# A helical minibinder against a Hyloidea CARD domain-containing protein

The target is a CARD domain-containing protein from Hyloidea, possibly just one domain of it. The binder has 73 residues.

Target sequence: MGNKARGELKGFRLQLVERCSEPLIKGLIDELIDEKILSDAEMETIIQGNALRADKCRLLIDIVIGKGDKSCNKLLQKIREKDPALSEDLGITDNPKNNNNSTLDLIGSSEPQSFFMA

Starting binder: PYYYYYRYRRRRVARYYQYYRENVAPEDDEAWDRFIQTFLRVLEAMEQAEQQGGEGEEEVEELEEELLRLLLQ

Co-folded model of the target and the binder:
């Protein structure tokens, strides 16, 4: 029960790192500070400690995972709210019954360079 | 005066995290959990020491050393 969202977030980690934009990352951080899940020090570490967008996303996700299942569920909820198109593409839904394997089947089509689809 | 000192140290700790992520197998959940919990404790201790004018720095140093030990395993 208490690890469901944590496991789901771990499953989406790679695709989130590849797909989350810097504006989305900053917006998610703001929301999590408002929810008192992240501190200002943690925000500064994510933003100022990492030059690359992907590294910011990695640390954000890993911190939230370290804070527990409730925090992971909140992050997934905020992703669905702030970027519904990304959530649909990755299969991040309120109903987890069908998202475990379908995303892996589409990894090639979800990669950042669409010309690979030829 | 303490803000810039602890900001510098938080950046250094973020570099430890980046190195750890590059050198630890992704499927070793227990190692990741230990590292992340220690990492979060370092950040919390630094925030406390910053608020208290450097009081508690000994705990920050001990936690950062533990983080480095985990990194070097």
């Amino acid at each position: 029960m208490g690890n469901k969202a944590r496991g789901e977030l771990k499953g989406f980690r790679l695709q989130l790192v590849e797909r989350c934009s810097e504006p989305l990352i900053k917006g998610l951080i703001d929301e999590l500070i408002d929810e008192k899940i992240l501190s200002d020090a943690e925000m500064e570490t994510i933003i100022q400690g990492n030059a690359l967008r992907a590294d910011k996303c990695r640390l954000l996700i890993d911190i939230v995972i370290g804070k527990g299942d409730k925090s992971c569920n909140k992050l997934l909820q905020k992703i669905r709210e702030k970027d519904p198109a990304l959530s649909e593409d990755l299969g991040i839904t309120d109903n987890p019954k069908n998202n475990n394997n379908s995303t892996l089947d589409l990894i090639g089509s979800s990669e950042p360079q669409s010309f690979f689809m030829a | 005066p303490y803000y810039y000192y602890y900001r510098y140290r938080r950046r250094r700790v973020a570099r430890y995290y980046q190195y750890y992520r590059e050198n630890v197998a992704p499927e070793d959940d227990e190692a990741w959990d230990r590292f992340i919990q220690t990492f979060l404790r370092v950040l919390e201790a630094m925030e406390q020491a910053e608020q208290q004018g450097g009081e508690g720095e000994e705990e920050v140093e001990e936690l950062e050393e533990e983080l480095l030990r985990l990194l070097l395993q």

All structures and binding effects here are computed, not measured, and may be mistaken.

The binder engages the target mainly through two helices. On helix 1, Tyr17 lies against target Leu59 and Asp62, Ala14 sits on target Gly49, and Arg10 and Arg21 pair with target Glu44 and Asp62, respectively. On helix 2, Phe39, Leu40 and Leu43 cover a patch formed by target Thr45, Leu59, Ile63, Gly66 and Lys67, while Asp29 and Asp33 form salt bridges to target Lys10 and Arg6.

Each round mutates the binder in the best design so far, called the reference.

## Round 1: A14V and Y17R

Ala14 rests on target Gly49. Tyr17 packs against target Leu59 and Asp62 and hydrogen-bonds to Asp62 and the Arg58 backbone. If you make A14V and Y17R, predicted binding goes down.

Val14 now touches Leu59. Arg17 forms a salt bridge with Asp62, but loses the backbone bond and approaches the positive target Arg13. Either mutation could be responsible, and neither is kept.

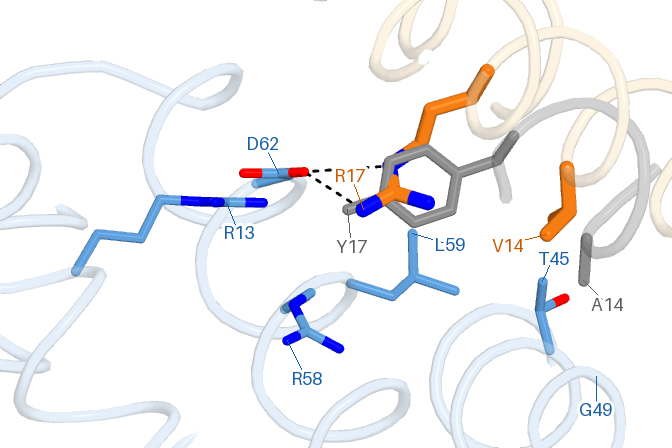
A14V and Y17R near target Gly49, Arg58, Leu59 and Asp62, with old side chains gray, new ones orange and target residues blue. Each close-up shows one of several predicted models, with close polar atoms joined by dashes; the description keeps to bonds found in a majority of the models.

## Round 2: R10Y

Arg10 touches target Ala41 and pairs with target Glu44. Against the reference, the R10Y variant wins on predicted affinity.

Tyr10 packs against both residues, although the salt bridge is gone and binder Tyr3 loses hold of Glu44. A ring covering this surface may be worth more than an exposed ion pair, which competes with water. R10Y is carried forward.

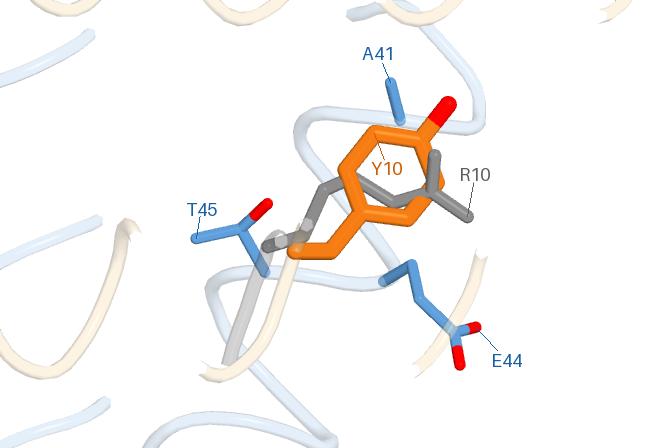
R10Y beside target Ala41, Glu44 and Thr45.

## Round 3: R21S

In the reference, Arg21 pairs with target Asp55 and lies along target Arg58 despite their like charges. What is modeled here is R21S, and it appears to impair binding.

Ser21 makes no lasting contact, and binder Tyr17 loses its bond to the Arg58 backbone. Serine is probably too short to cover this patch. Arg21 stays.

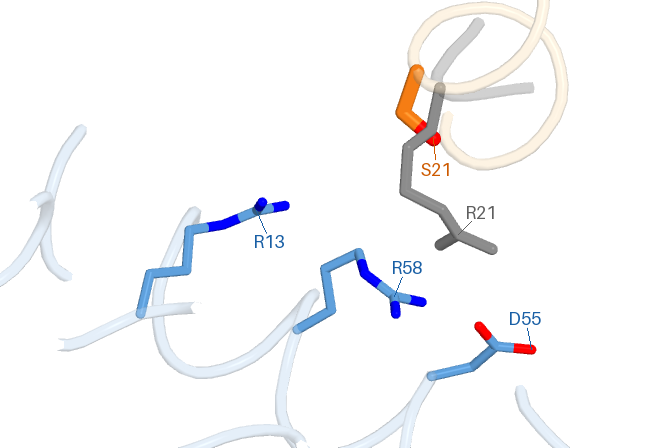
R21S near target Arg13, Asp55 and Arg58.

## Round 4: Y10W and Q37E

Tyr10 covers target Ala41 and Glu44, and Gln37 hydrogen-bonds to the backbone of target Gly66. Make Y10W and Q37E, and predicted binding falls sharply.

Trp10 retains only Ala41, and Glu37 loses steady contact. Unlike glutamine, charged glutamate cannot donate a hydrogen bond to a backbone carbonyl. Either loss could matter, and both mutations are dropped.

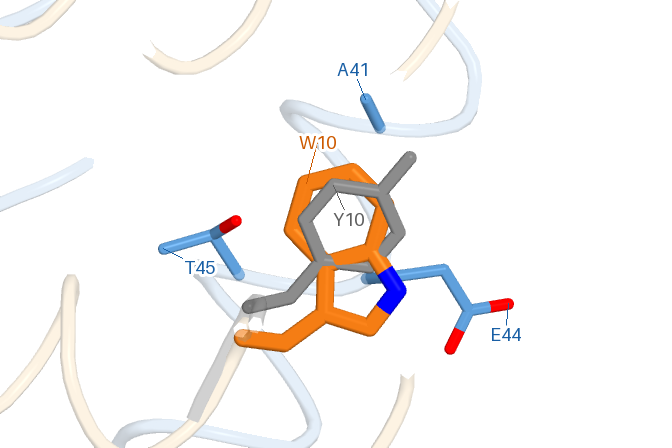
Y10W beside target Ala41, Glu44 and Thr45.

## Round 5: R21Y

Arg21 reaches target Asp55 and Arg58. The R21Y variant loses to the reference on computed affinity.

Tyr21 packs against target Arg13 and Arg58 and hydrogen-bonds to Arg13, but gives up Asp55. As with serine, binder Tyr17 loses its backbone bond, so the cost may lie partly in disturbing that neighbor. The reference stands.

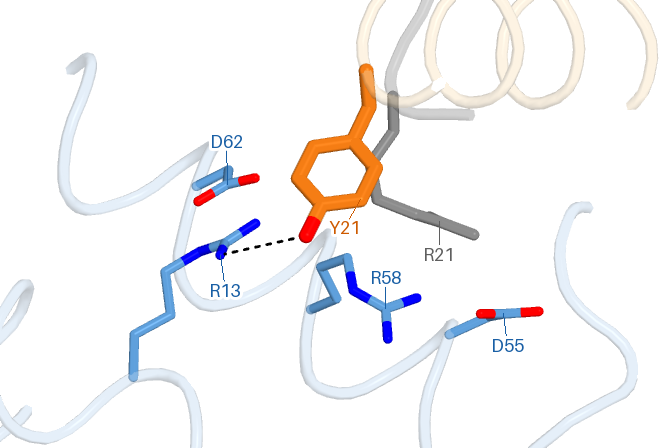
R21Y among target Arg13, Asp55, Arg58 and Asp62.

## Round 6: L43Y and E47F

Leu43 lies against target Glu42 and Thr45. Glu47 touches target Ala41 and hydrogen-bonds to Ser39, near the like-charged Asp40. Modeling L43Y with E47F suggests severely impaired binding.

The binder can no longer be placed reliably, so no new contacts can be read. Two aromatic rings a helical turn apart may be too bulky here. Neither is kept.

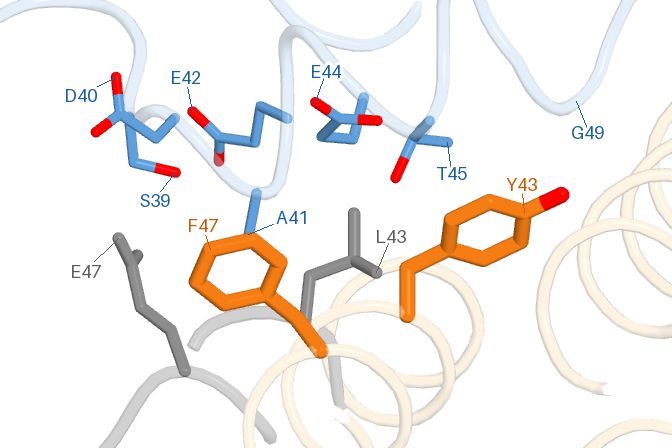
L43Y and E47F near target Ser39, Ala41, Glu42 and Thr45.

## Round 7: Y17I

Tyr17 combines packing on target Leu59 and Asp62 with hydrogen bonds to Asp62 and the Arg58 backbone. If you make Y17I, predicted binding drops steeply.

Ile17 keeps only Leu59, and binder Arg21 loses its salt bridge to target Asp55. Hydrophobicity alone seems insufficient: the site probably needs tyrosine's reach and hydroxyl. Tyr17 stays.

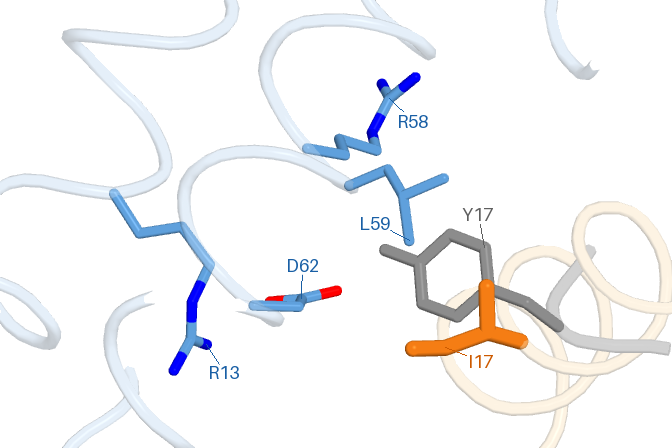
Y17I near target Arg13, Arg58, Leu59 and Asp62.

## Round 8: D29K

Asp29 forms a salt bridge with target Lys10. Against the reference, D29K roughly ties on predicted affinity.

Lys29 has no steady partner. Since even reversing the charge is tolerated, this ion pair probably contributes little. The reference is unchanged.

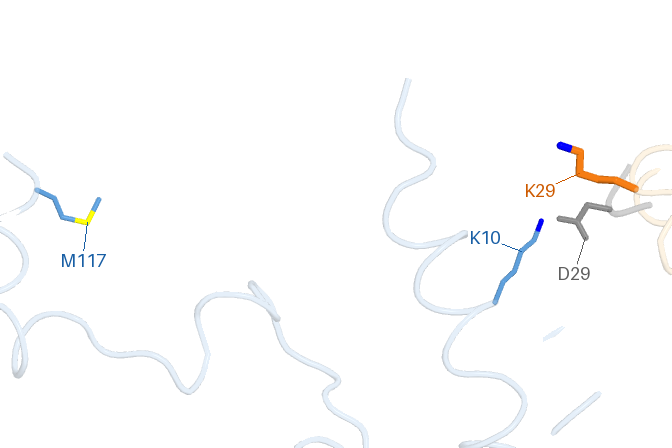
D29K with target Lys10 and Met117.

## Round 9: D33P and L40T

Asp33 pairs with target Arg6, and Leu40 nestles among target Glu42, Ile63, Gly66 and Lys67. Modeled together, D33P and L40T appear to weaken binding greatly.

No dependable bound structure emerges. Proline can distort a helix, and threonine offers less nonpolar surface than leucine, so either could be at fault. Both are discarded.

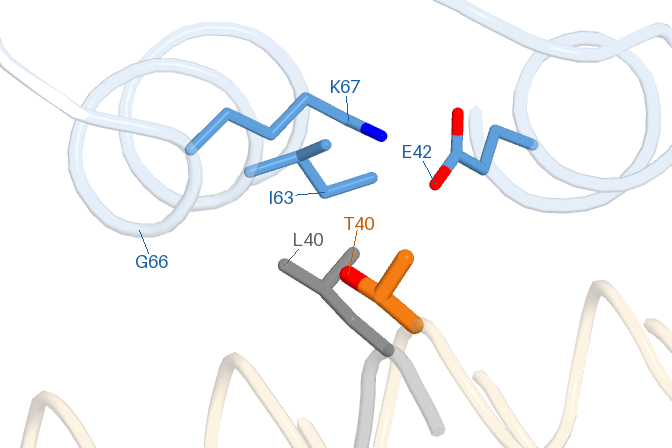
L40T among target Glu42, Ile63, Gly66 and Lys67.

## Round 10: D33T and L40R

The same positions change, Asp33 facing target Arg6 and Leu40 covering the patch around target Ile63. With D33T and L40R, predicted binding goes far down.

The binder's placement is again uncertain. Threonine cannot form the salt bridge, and arginine would bring positive charge beside target Lys67. These effects cannot be separated, and the reference stands.

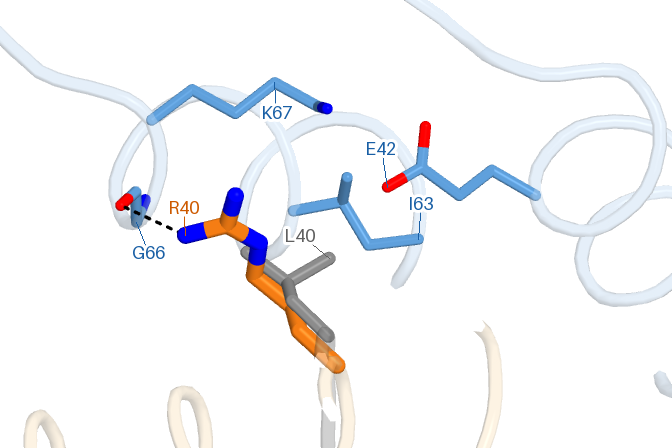
L40R among target Glu42, Ile63, Gly66 and Lys67.

## Round 11: I36Y

Ile36 only grazes target Asp62 and Gly66. The I36Y variant loses heavily to the reference on predicted affinity.

The model finds no convincing way to seat the binder. Light contact need not mean spare room, and a tyrosine ring may crowd the target helix. Ile36 stays.

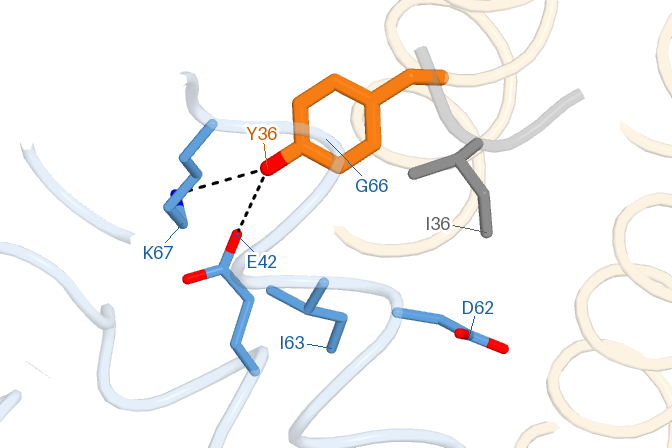
I36Y near target Asp62, Ile63, Gly66 and Lys67.

## Round 12: R7M and R11I

Arg7 brushes target Glu44, and Arg11 brushes target Gln48. What is modeled is R7M with R11I, and the pair appears to enhance binding.

Met7 packs against Gln48, while Ile11 lightly touches Gln48 and target Gly49. Uncharged side chains may be easier to bury here, and may ease repulsion within this arginine-rich helix. Their separate contributions are unknown, and both are carried forward.

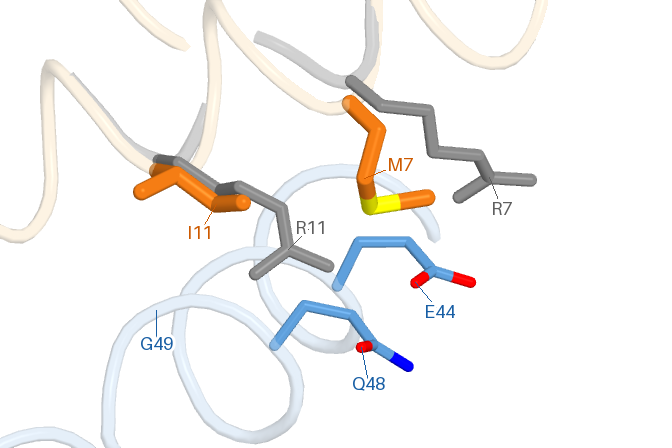
R7M and R11I near target Glu44, Gln48 and Gly49.

## Round 13: I11R and A14V

Ile11 skims target Gln48 and Gly49, and Ala14 sits on Gly49. If you make I11R and A14V, predicted binding declines sharply.

Arg11 hydrogen-bonds to the Gln48 backbone and Val14 still meets Gly49, but binder Tyr10 and Leu40 lose contact with target Glu44 and Glu42, respectively. Valine may push the helix outward, though the restored arginine could also contribute. Neither is kept.

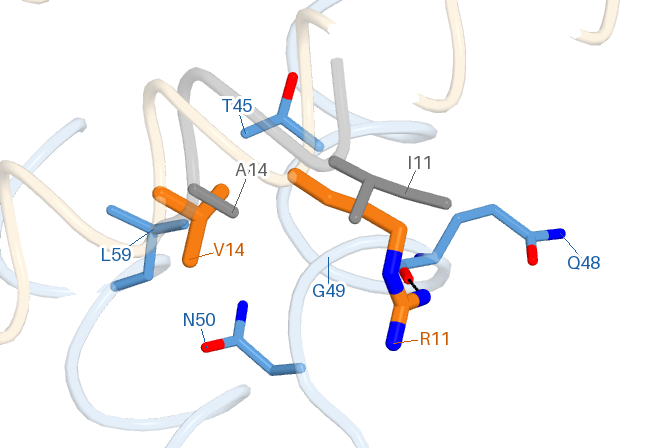
I11R and A14V near target Thr45, Gln48, Gly49 and Leu59.

## Round 14: D29E

Asp29 pairs with target Lys10. Compared with the reference, D29E comes out about even on computed affinity.

Glu29 preserves the salt bridge. Keeping this pair and breaking it give similar results, as expected of a peripheral contact. Asp29 stays.

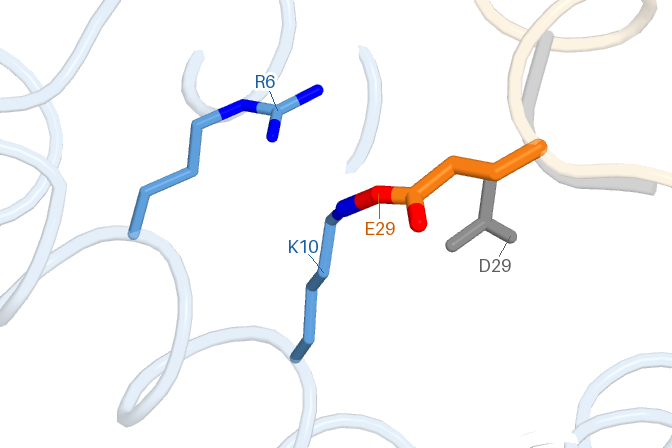
D29E near target Arg6 and Lys10, with the old binder laid onto the new pose.

## Round 15: F39L and L43I

Phe39 lies against target Leu59 and Ile63, and Leu43 against target Glu42 and Thr45. In the model, F39L with L43I appears to strengthen binding.

Leu39 only just reaches Leu59, but Ile43 adds target Ala41 to its contacts, and binder Val13 now meets Thr45. Trimming and reshaping these side chains may let the helices settle more snugly. The pair shares the credit and enters the reference.

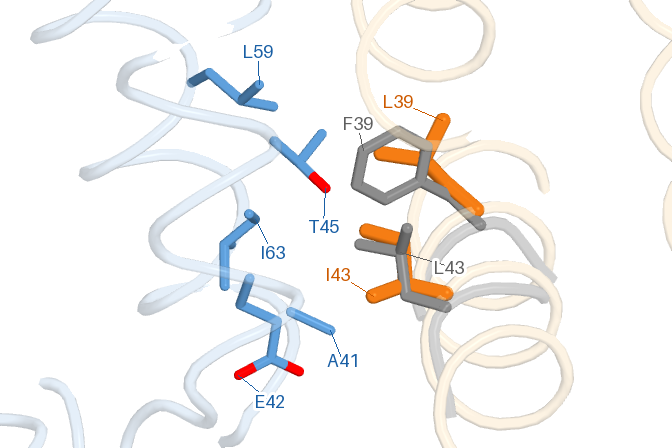
F39L and L43I near target Ala41, Glu42, Thr45, Leu59 and Ile63.

## Round 16: A14W

Ala14 presents its methyl group to target Gly49. Make A14W, and predicted binding goes down substantially.

Trp14 touches target Thr45, Asp55 and Leu59 instead. Despite this broader contact, the ring probably fits poorly where the two proteins approach closely, in line with both valine-containing variants. Ala14 stays.

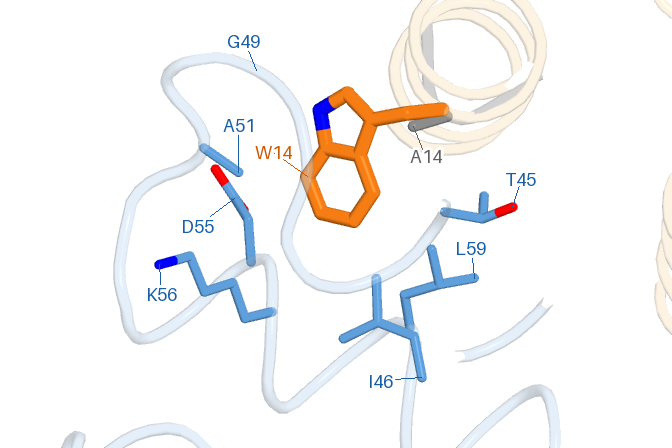
A14W among target Thr45, Gly49, Asp55 and Leu59.

## Round 17: D29N and L40F

Asp29 now only grazes target Lys10, while Leu40 packs against target Ile63 and Lys67. The variant with D29N and L40F falls far behind the reference on predicted affinity.

Asn29 still grazes Lys10, Phe40 adds target Gly66, and binder Tyr17 stops packing on target Arg58. Given the earlier tolerance at position 29, the bulky phenylalanine is the likelier cause, though it is not tested alone. Both are dropped.

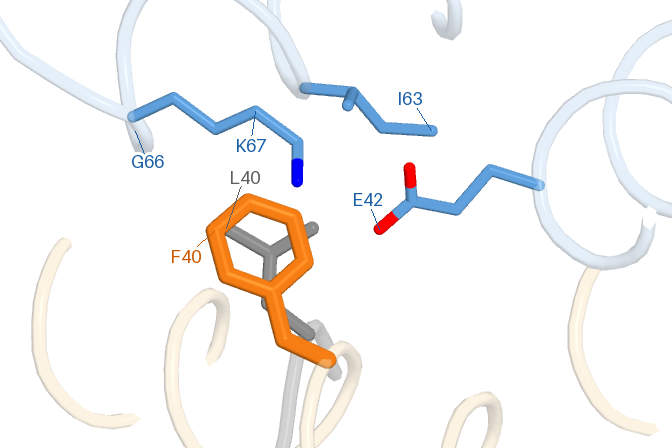
L40F among target Glu42, Ile63, Gly66 and Lys67.

## Round 18: E47R

Glu47 rests on target Ala41. What is modeled here is E47R, and it appears to leave binding essentially unaffected.

Arg47 makes the same contact, suggesting that the side chain's carbon stem matters more than its charge. The reference keeps Glu47.

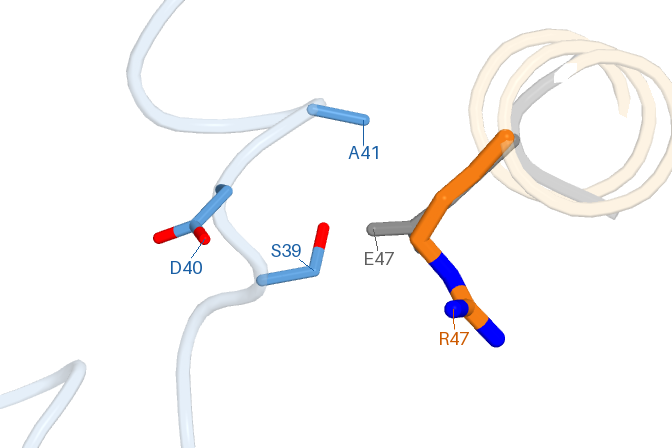
E47R near target Ser39, Asp40 and Ala41.

## Round 19: Y2F and R21I

Tyr2, in a loop, has no regular target contact, while Arg21 engages target Asp55 and Arg58. If you make Y2F and R21I, predicted binding stays about level.

Phe2 also stays clear of the target. Ile21 lightly touches target Arg13, Arg58 and Asp62, and binder Gln18 now packs on Asp55. The salt bridge thus seems dispensable in this setting, though the contacts do not fully explain why this variant fares better than those with serine or tyrosine. Neither mutation is adopted.

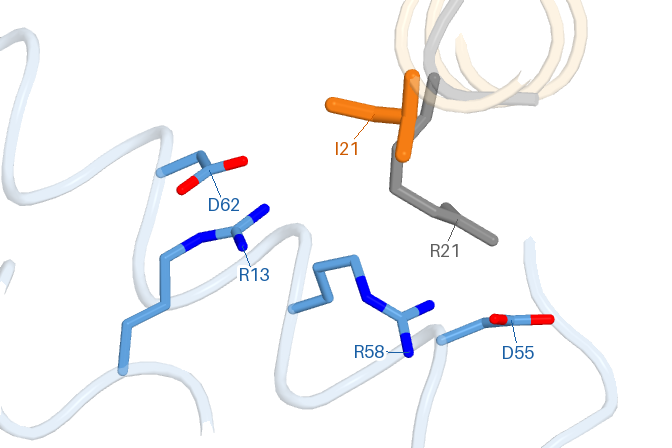
R21I among target Arg13, Asp55, Arg58 and Asp62.

## The resulting design

The best design is the one from round 15, carrying R7M, R10Y, R11I, F39L and L43I. It is predicted to bind far better than the start, with a confidently modeled interface.

Final binder: PYYYYYMYRYIRVARYYQYYRENVAPEDDEAWDRFIQTLLRVIEAMEQAEQQGGEGEEEVEELEEELLRLLLQ

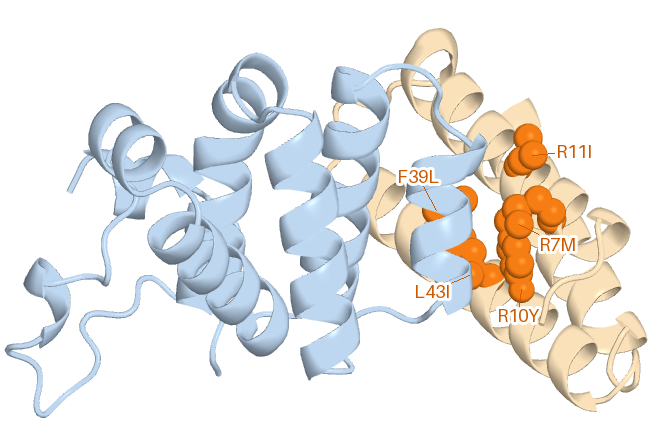
The whole final complex, with the target pale blue, the binder pale orange and side chains that differ from the start as orange spheres.

## What this target wants from a binder

On helix 1, the predictions favor tyrosine at position 17, packing and hydrogen-bonding around target Arg58, Leu59 and Asp62, and a small alanine at 14 against target Gly49. They also favor Tyr10 over target Ala41, Glu44 and Thr45, and the nonpolar Met7 and Ile11 together near target Gln48. At 21, arginine does better than serine or tyrosine, while isoleucine appears tolerable.

On helix 2, they favor medium-sized aliphatic residues: Ile36, Leu40 against target Ile63 and Lys67, and the Leu39 and Ile43 pair, with Ile43 covering target Ala41, Glu42 and Thr45. Asp33 and Gln37, which reach target Arg6 and the Gly66 backbone, are prudent to keep, although neither is tested alone. Charge at 29 and 47 seems to matter little.

The predictions argue against large rings at 14 and 36 and against replacing Tyr17. Paired mutations also warn against aromatics at 40 and 43 and polar residues at 40. Overall, a close fit is favored over added bulk or extra salt bridges.